# Mutating a nanobody against an Escherichia coli FaeA/PapI family regulator

The starting design was a 118-residue nanobody (VHH) modelled against a FaeA/PapI family transcriptional regulator from Escherichia coli. Every structure and every effect on binding described here was computed, not measured. Residues are numbered sequentially along each chain, without an antibody numbering scheme.

Target sequence: MNKNIAENIISFMEGQKKSAGRTFFSSREIAGAISLTVHQVRTGLEMLQAAGVVEKVKVRGENAWRWYLF

Starting nanobody: EVQLQASGGGLVQPGGSLRLSCAASGITSSNYRMSWYRQAPGKQREVVATIYGKGYTYYQDSVEGRFTISRDMAKNTVYLQMNSLKPEDTAVYFCNARNGPSEDGDYWGQGTQVTVSS

Folding the sequences together gives this model.
């Protein structure tokens, strides 16, 4: 698979898992880290969800969705 | 209870091949991730390859093109086909599973030793 938005998202999330043990992310945080718009990131995350790489979740008591990295 | 049983390690010459297997039991979700990690003496454990619940795969740069991760869903078993082995691949290999966000946790199997030496 060639470089694309989805690969950039995976690389960031996997890097954060490796360095800091993180498995939950916001679209805004990812967008900022890889210099894309929130819309571009959300589209890439939806593709990754369809592929089983991430899952959109709603955390109790929060106003925003989070993305879980399997 | 999730249990992972890794097997298939051994001693092989450079350029050789091995196939590792990781049989999983006790997993109640069909959407879970399986990974192979490895750890050489004195080094940090590192991810080698991952297969996600719908078949998407990820490989560490140093093994891409030589290793292939695959899954037999009927047997709940994941495989790592290792070709063109190098001395640098020598390590204890561990399989790992991760369930979905409701059961966020890593499950680890026992390691299997792979030694690549002339």
């Amino acid at each position: 698979m060639n470089k694309n938005i989805a690969e950039n998202i995976i690389s960031f999330m996997e890097g954060q898992k490796k360095s800091a043990g993180r498995t939950f992310f916001s679209s805004r945080e990812i967008a900022g880290a890889i210099s894309l718009t929130v819309h571009q990131v959300r589209t890439g995350l939806e593709m990754l969800q369809a592929a089983g790489v991430v899952e959109k979740v709603k955390v109790r008591g929060e106003n925003a969705w989070r993305w879980y990295l399997f | 209870e999730v249990q992972l049983q890794a097997s298939g390690g051994g001693l092989v010459q450079p350029g050789g091949s091995l196939r590792l297997s990781c049989a999983a039991s006790g997993i109640t979700s069909s959407n879970y991730r399986m990974s192979w990690y490895r750890q050489a003496p004195g080094k940090q454990r590192e991810v080698v390859a991952t297969i996600y619940g719908k078949g998407y795969t990820y490989y560490q740069d140093s093994v891409e093109g030589r290793f292939t991760i695959s899954r037999d869903m009927a047997k709940n078993t994941v495989y790592l086909q290792m070709n063109s082995l190098k001395p640098e691949d020598t390590a204890v290999y561990f399989c790992n599973a991760r369930n979905g966000p409701s059961e966020d946790g890593d499950y680890w199997g026992q390691g299997t030793q792979v030694t690549v030496s002339s």

All three of the nanobody's binding loops met the target. In CDR1, Asn31 and Arg33 rested against the target's Phe70. In CDR2, Tyr52 hydrogen-bonded to the target's Glu14, and together with Lys54 and Tyr56 it covered a patch formed by Ile10, Ala51, Gly52, Val53 and Phe70. In CDR3, Asn99, Pro101 and Asp104 gathered around the target's Tyr68, while Arg98 lay near the like charge of the target's Lys17.

## Round 1: Y58I

The Y58I mutation improved predicted binding. The binder's Tyr58, in CDR2, had made no lasting contact, whereas isoleucine packed against the target's Ile10. A compact hydrocarbon side chain probably suited this nonpolar spot on the helix. The binder's Asp104 also reached the target's Phe24. This variant became the best design so far.

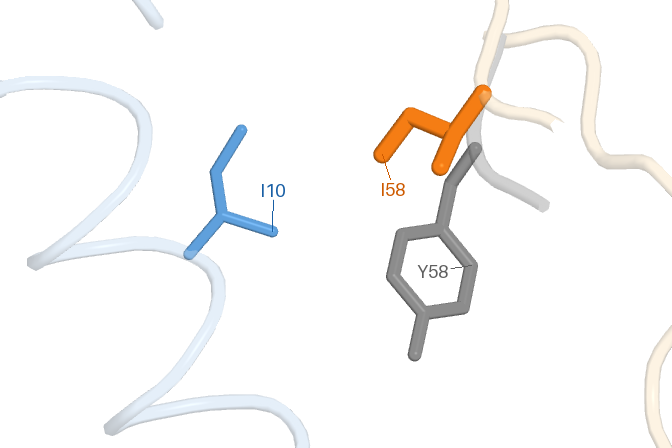
Y58I beside the target's Ile10, with the old side chain in gray, the new one in orange and target residues in blue. Only one of the repeated predictions is pictured each time, with dashes for its possible hydrogen bonds; the text counts only contacts that most of the models share.

## Round 2: Y52W

With Y52W introduced, predicted affinity held roughly steady. Tryptophan gave up the tyrosine's hydrogen bond to the target's Glu14, but bonded to the backbone of Phe70 and extended its packing to Ile10. The binder's Arg98 formed a salt bridge with Glu14 while losing its bond to the target's Tyr68. Gains and losses apparently balanced, and Tyr52 stayed.

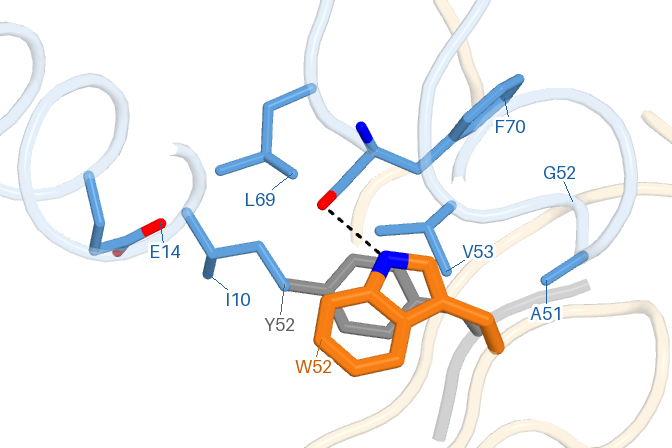
Y52W with the target's Ile10, Glu14, Val53 and Phe70.

## Round 3: G100L + P101F

After G100L + P101F, predicted affinity was far lower. In the binder's CDR3, Gly100 had made a backbone hydrogen bond to the target's Tyr68, and Pro101 had nestled against Phe24, Glu55, Val57, Tyr68 and Phe70. The variant could not be placed reliably on the target. Glycine and proline both shape loops, so replacing them may have distorted this one. Both were retained.

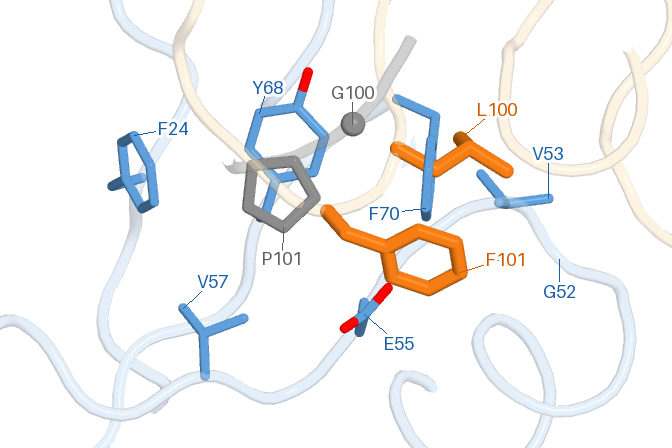
G100L + P101F laid onto the earlier pose, near the target's Phe24, Val57 and Tyr68.

## Round 4: K54L

The K54L mutation in CDR2 brought a decline in predicted binding. Leucine lay against the target's Ala51 and Gly52 just as lysine had, so these contacts did not explain the loss. The binder kept Lys54.

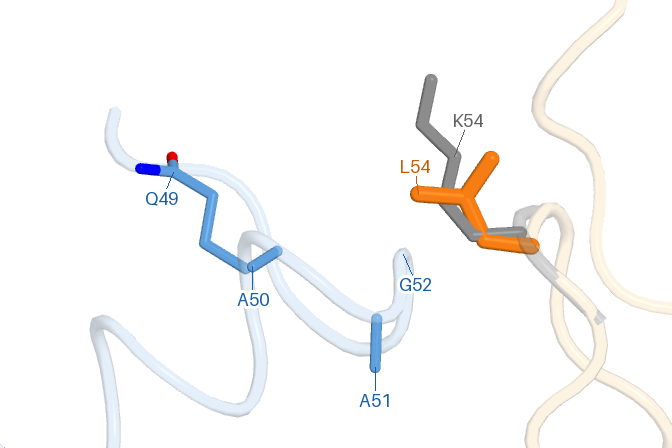
K54L beside the target's Ala50, Ala51 and Gly52.

## Round 5: Y52T + R98Q

With Y52T + R98Q introduced, predicted affinity fell sharply, and no dependable binding mode emerged. Threonine removed the ring that had covered the target's Val53 and Phe70. Glutamine shortened a side chain that had touched the target's Lys17 and Phe70 and bonded to Tyr68. Lost packing may have outweighed any relief of charge repulsion, and the pair was dropped.

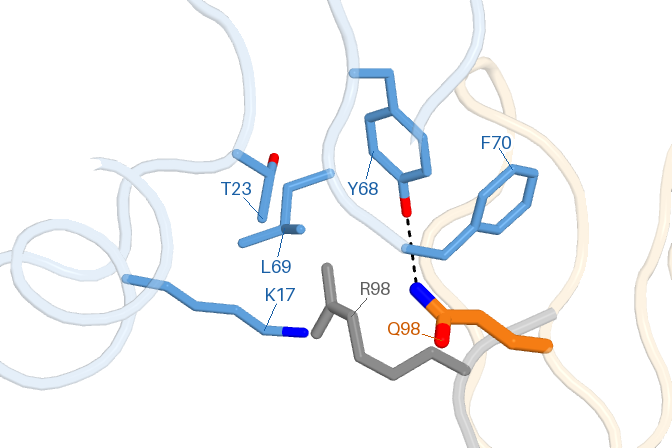
R98Q near the target's Lys17, Tyr68 and Phe70.

## Round 6: Y52F + R98Y

After Y52F + R98Y, predicted affinity was about the same. Phe52 could not hydrogen-bond to the target's Glu14, but packed against Val53, Leu69 and Phe70. Tyr98 also met Phe70 and removed a positive charge near the target's Lys17, though CDR3 lost its bonds to Tyr68. Rings at both binder positions seemed tolerated, but the best design so far stood.

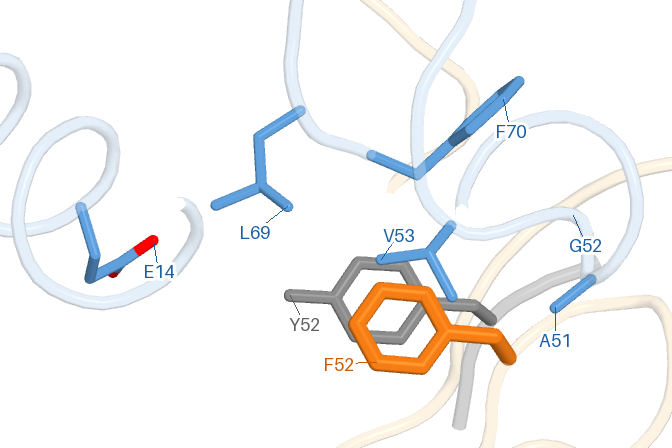
Y52F among the target's Glu14, Val53, Leu69 and Phe70.

## Round 7: N31W + D106K

The N31W + D106K pair caused a large decline in predicted binding. In CDR1, Trp31 added contact with the target's Gly52. In CDR3, Lys106 abolished the salt bridge from Asp106 to the target's Lys17. The nanobody shifted, and its Arg33 left the target's Phe70. Either the added bulk or the charge reversal could have been responsible, and neither was kept.

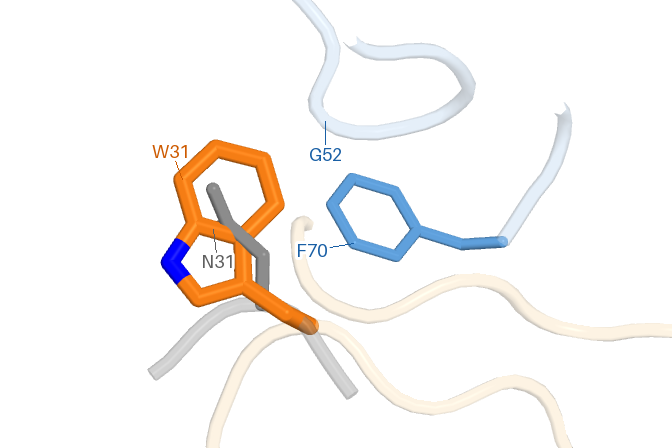
N31W beside the target's Gly52 and Phe70.

## Round 8: Y52K + I58L

With Y52K + I58L introduced, predicted affinity dropped steeply, leaving the binder's position uncertain. Lysine replaced a ring over the target's Val53 and Phe70 with a flexible, charged chain, while leucine reshaped the side chain touching the target's Ile10. Losing the ring seemed the likelier cause, but neither change was tested alone. Both were discarded.

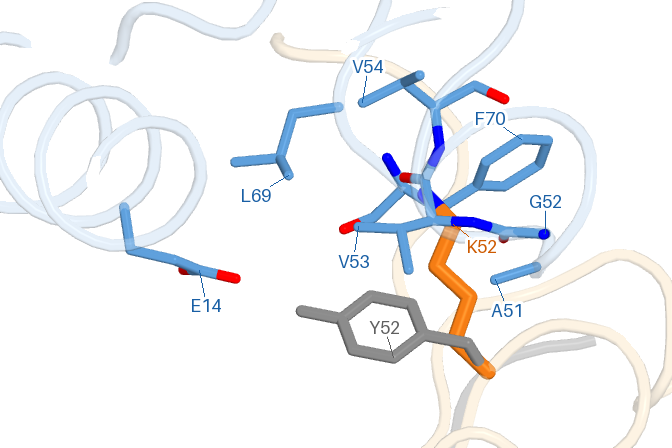
Y52K laid onto the earlier pose, near the target's Glu14, Val53 and Phe70.

## Round 9: G100I

After G100I, predicted affinity was much lower. Isoleucine found no stable partner, and the backbone bond to the target's Tyr68 disappeared. The binder's Arg98 also released Tyr68, pairing with the target's Glu14 as Tyr52 lost its bond there. This single mutation suggested that the loop needed glycine's small size or flexibility, and Gly100 stayed.

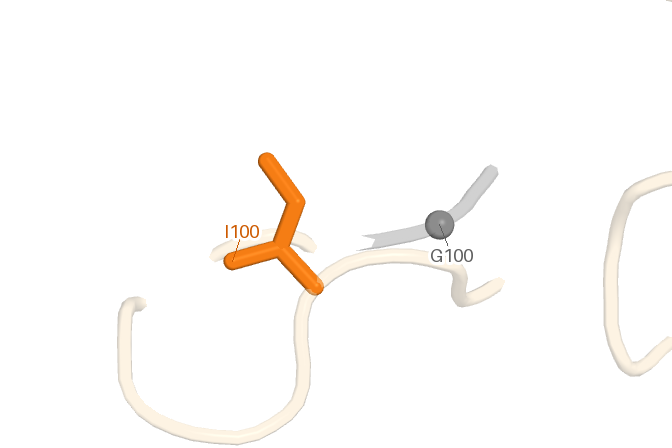
G100I with the old binder laid onto the new pose and no target residue close enough to draw.

## Round 10: Y56K

The Y56K mutation left predicted binding essentially unchanged. Tyrosine had touched the target's Ile10, Ala51 and Val53, whereas lysine reached only Val53. The binder's Tyr52 also lost its bond to the target's Glu14, and Ile58 left Ile10. The contacts did not show why these losses cost so little. Tyr56 remained.

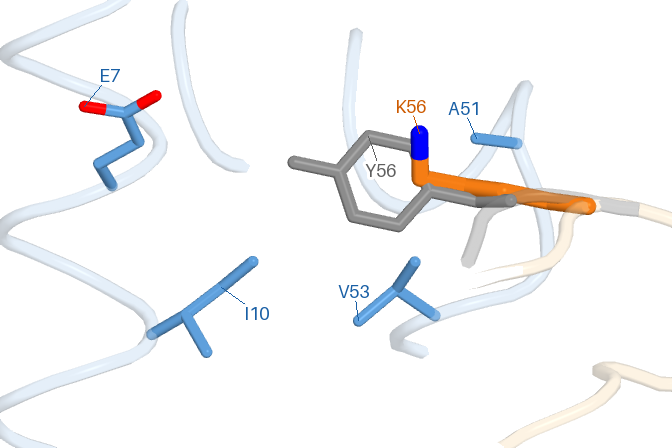
Y56K near the target's Glu7, Ile10, Ala51 and Val53.

## Round 11: R98W

With R98W introduced, predicted affinity fell. Tryptophan kept contact with the target's Phe70 but not with Lys17 or Tyr68, and the hydrogen bonds from the binder's Tyr52 and Gly100 vanished. Removing the like charge was evidently not enough, perhaps because the bulky ring fitted poorly. The mutation was set aside.

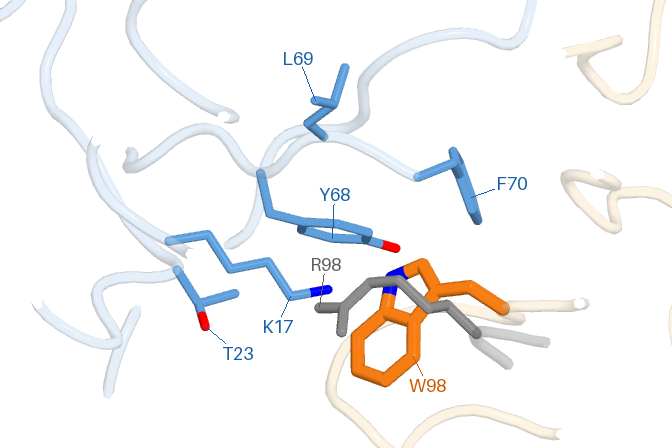
R98W near the target's Lys17, Tyr68 and Phe70.

## Round 12: Y52W + R98Y

After Y52W + R98Y, predicted affinity was higher. Trp52 packed against the target's Ile10, Val53 and Phe70 and bonded to the Phe70 backbone. Tyr98 touched Lys17 and Phe70 without arginine's repelling charge. The binder's Tyr56 reached the target's Leu48, and framework Glu64 paired with the target's Lys3, although CDR3 lost its bonds to Tyr68.

Neither Trp52 alone nor Tyr98 with Phe52 had helped, so the benefit probably depended on the combination. This became the best design so far.

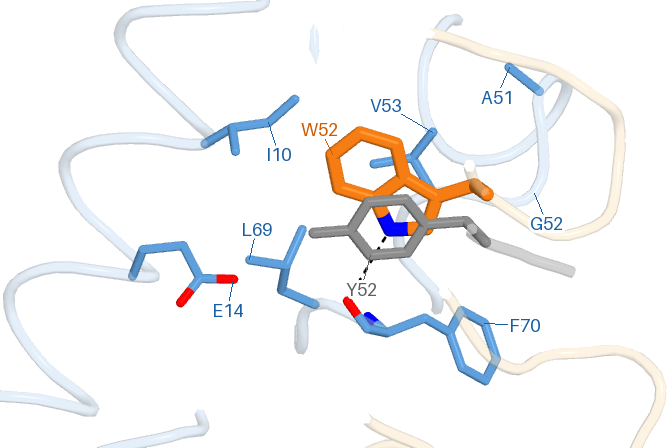
Y52W with the target's Ile10, Val53, Leu69 and Phe70.

## Round 13: R33Y + I58F

The R33Y + I58F pair led to a severe decline in predicted binding, with no trustworthy placement on the target. The binder's Arg33 had by now formed a salt bridge with the target's Glu14, which tyrosine could not supply. Phenylalanine put a ring where Ile58 had fitted against the target's Glu7 and Ile10. Either change might have done the damage, and both were rejected.

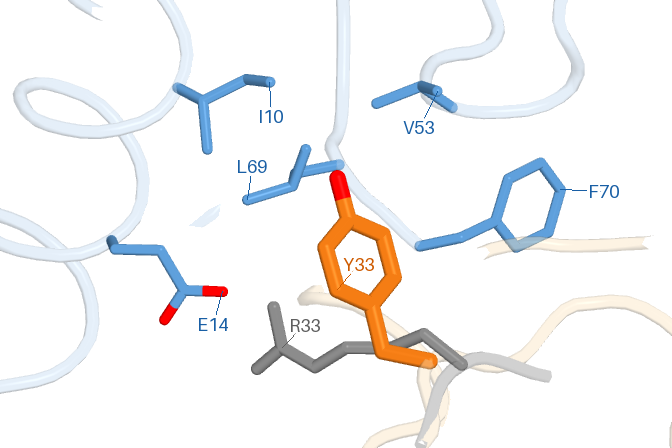
R33Y laid onto the earlier pose, near the target's Glu14 and Phe70.

## Round 14: Y98F

With Y98F introduced, predicted affinity fell a long way. Phenylalanine still touched the target's Lys17 and Phe70, but the salt bridge from the binder's Asp106 to Lys17 was lost. The tyrosine hydroxyl may have supported this polar arrangement, although the contacts did not fully explain so large an effect. Tyr98 stayed.

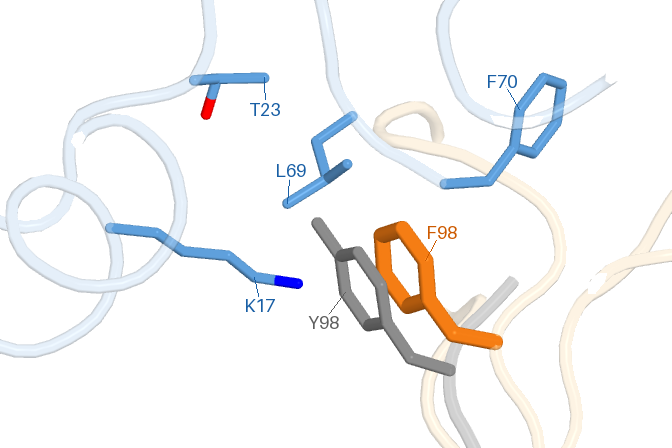
Y98F beside the target's Lys17 and Phe70.

## Round 15: Y56L + Y98W

After Y56L + Y98W, predicted affinity was far lower. Leu56 held the target's Val53 but no longer reached Leu48 or Ala51. Trp98 held Phe70 but left Lys17, which again lost its salt bridge to the binder's Asp106. Poorer fit at both sites probably contributed, and both tyrosines were kept.

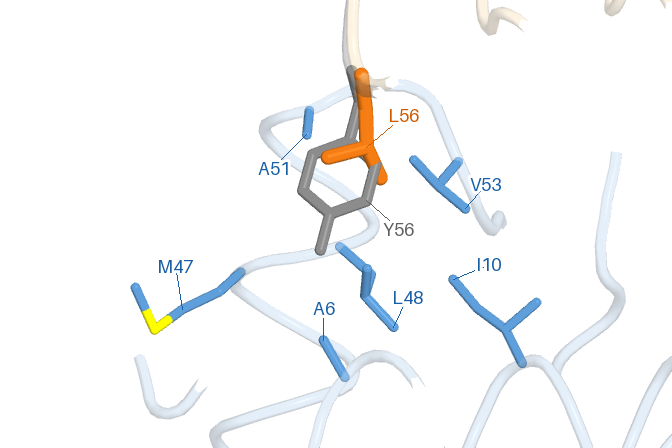
Y56L near the target's Leu48, Ala51 and Val53.

## Round 16: Y56V

The Y56V mutation weakened predicted binding. Valine touched only the target's Val53, and the binder's Arg33 and Glu64 lost their salt bridges to the target's Glu14 and Lys3. Since lysine had been tolerated here earlier, side-chain length may have mattered, or the ring may have gained importance once it reached Leu48. Tyr56 was retained.

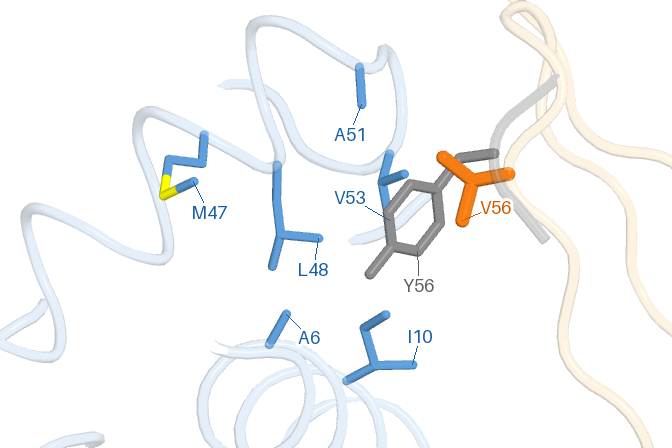
Y56V near the target's Leu48, Ala51 and Val53.

## Round 17: G53L + D104S

With G53L + D104S introduced, predicted affinity rose. Neither binder position, in CDR2 and CDR3 respectively, held a persistent target contact just before or after the change. The binder's Asn31 gained a hydrogen bond to the backbone of the target's Gly52, while Lys54 stopped packing there. The effect was probably indirect, perhaps through loop shape, and could not be assigned to either mutation. Both were carried forward.

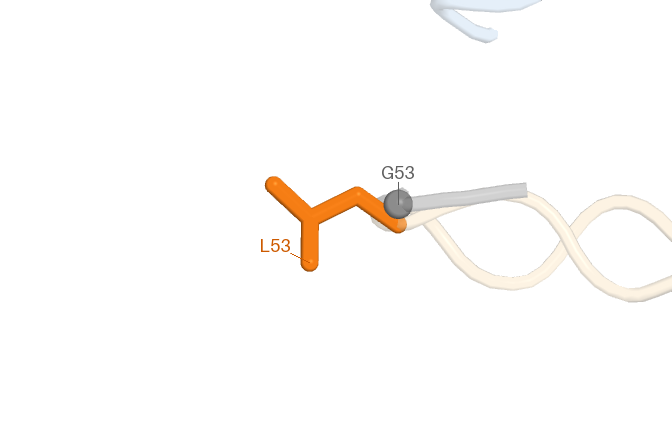
G53L, with no target residue close enough to draw.

## The final design

The best design overall carried Y52W + G53L + Y58I + R98Y + D104S. It had a confidently modelled interface and was predicted to bind far better than the starting nanobody.

Final nanobody: EVQLQASGGGLVQPGGSLRLSCAASGITSSNYRMSWYRQAPGKQREVVATIWLKGYTIYQDSVEGRFTISRDMAKNTVYLQMNSLKPEDTAVYFCNAYNGPSESGDYWGQGTQVTVSS

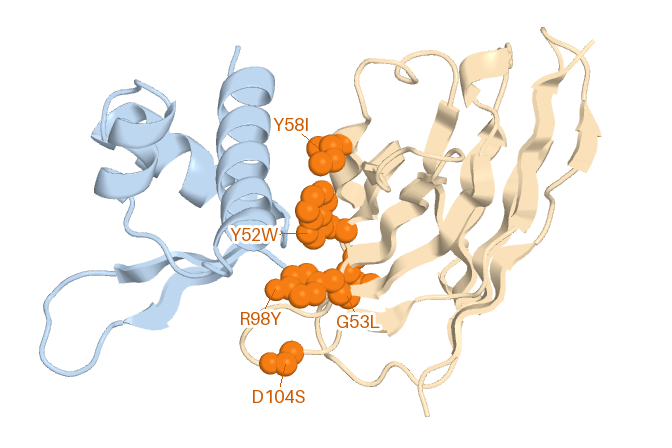
The final complex, with the target in pale blue, the binder in pale orange and the mutated side chains as orange spheres.

## What this target wants from a binder

The predictions favored broad packing over the target's Ile10, Leu48, Ala51, Val53 and Phe70, supplied by the binder's Trp52, Tyr56 and compact, nonpolar Ile58. Trp52 paid off together with Tyr98, which lay against the target's Lys17 and Phe70 and did better than phenylalanine or tryptophan. In CDR3, Gly100 appeared to preserve the loop, with Pro101 against the target's Thr23, Phe24 and Tyr68.

Polar contacts completed the favored interface. The binder's Arg33 and Glu64 paired with the target's Glu14 and Lys3, while Asn31 and Lys54 bonded to the target's backbone at Gly52 and Ala50.

The predictions argued against bulk at binder position 100, leucine at 54 and short aliphatic side chains at 56. On the less direct evidence of paired or indirect changes, they also disfavored losing the ring at 52, replacing Arg33, or breaking the salt bridge from the binder's Asp106 to the target's Lys17.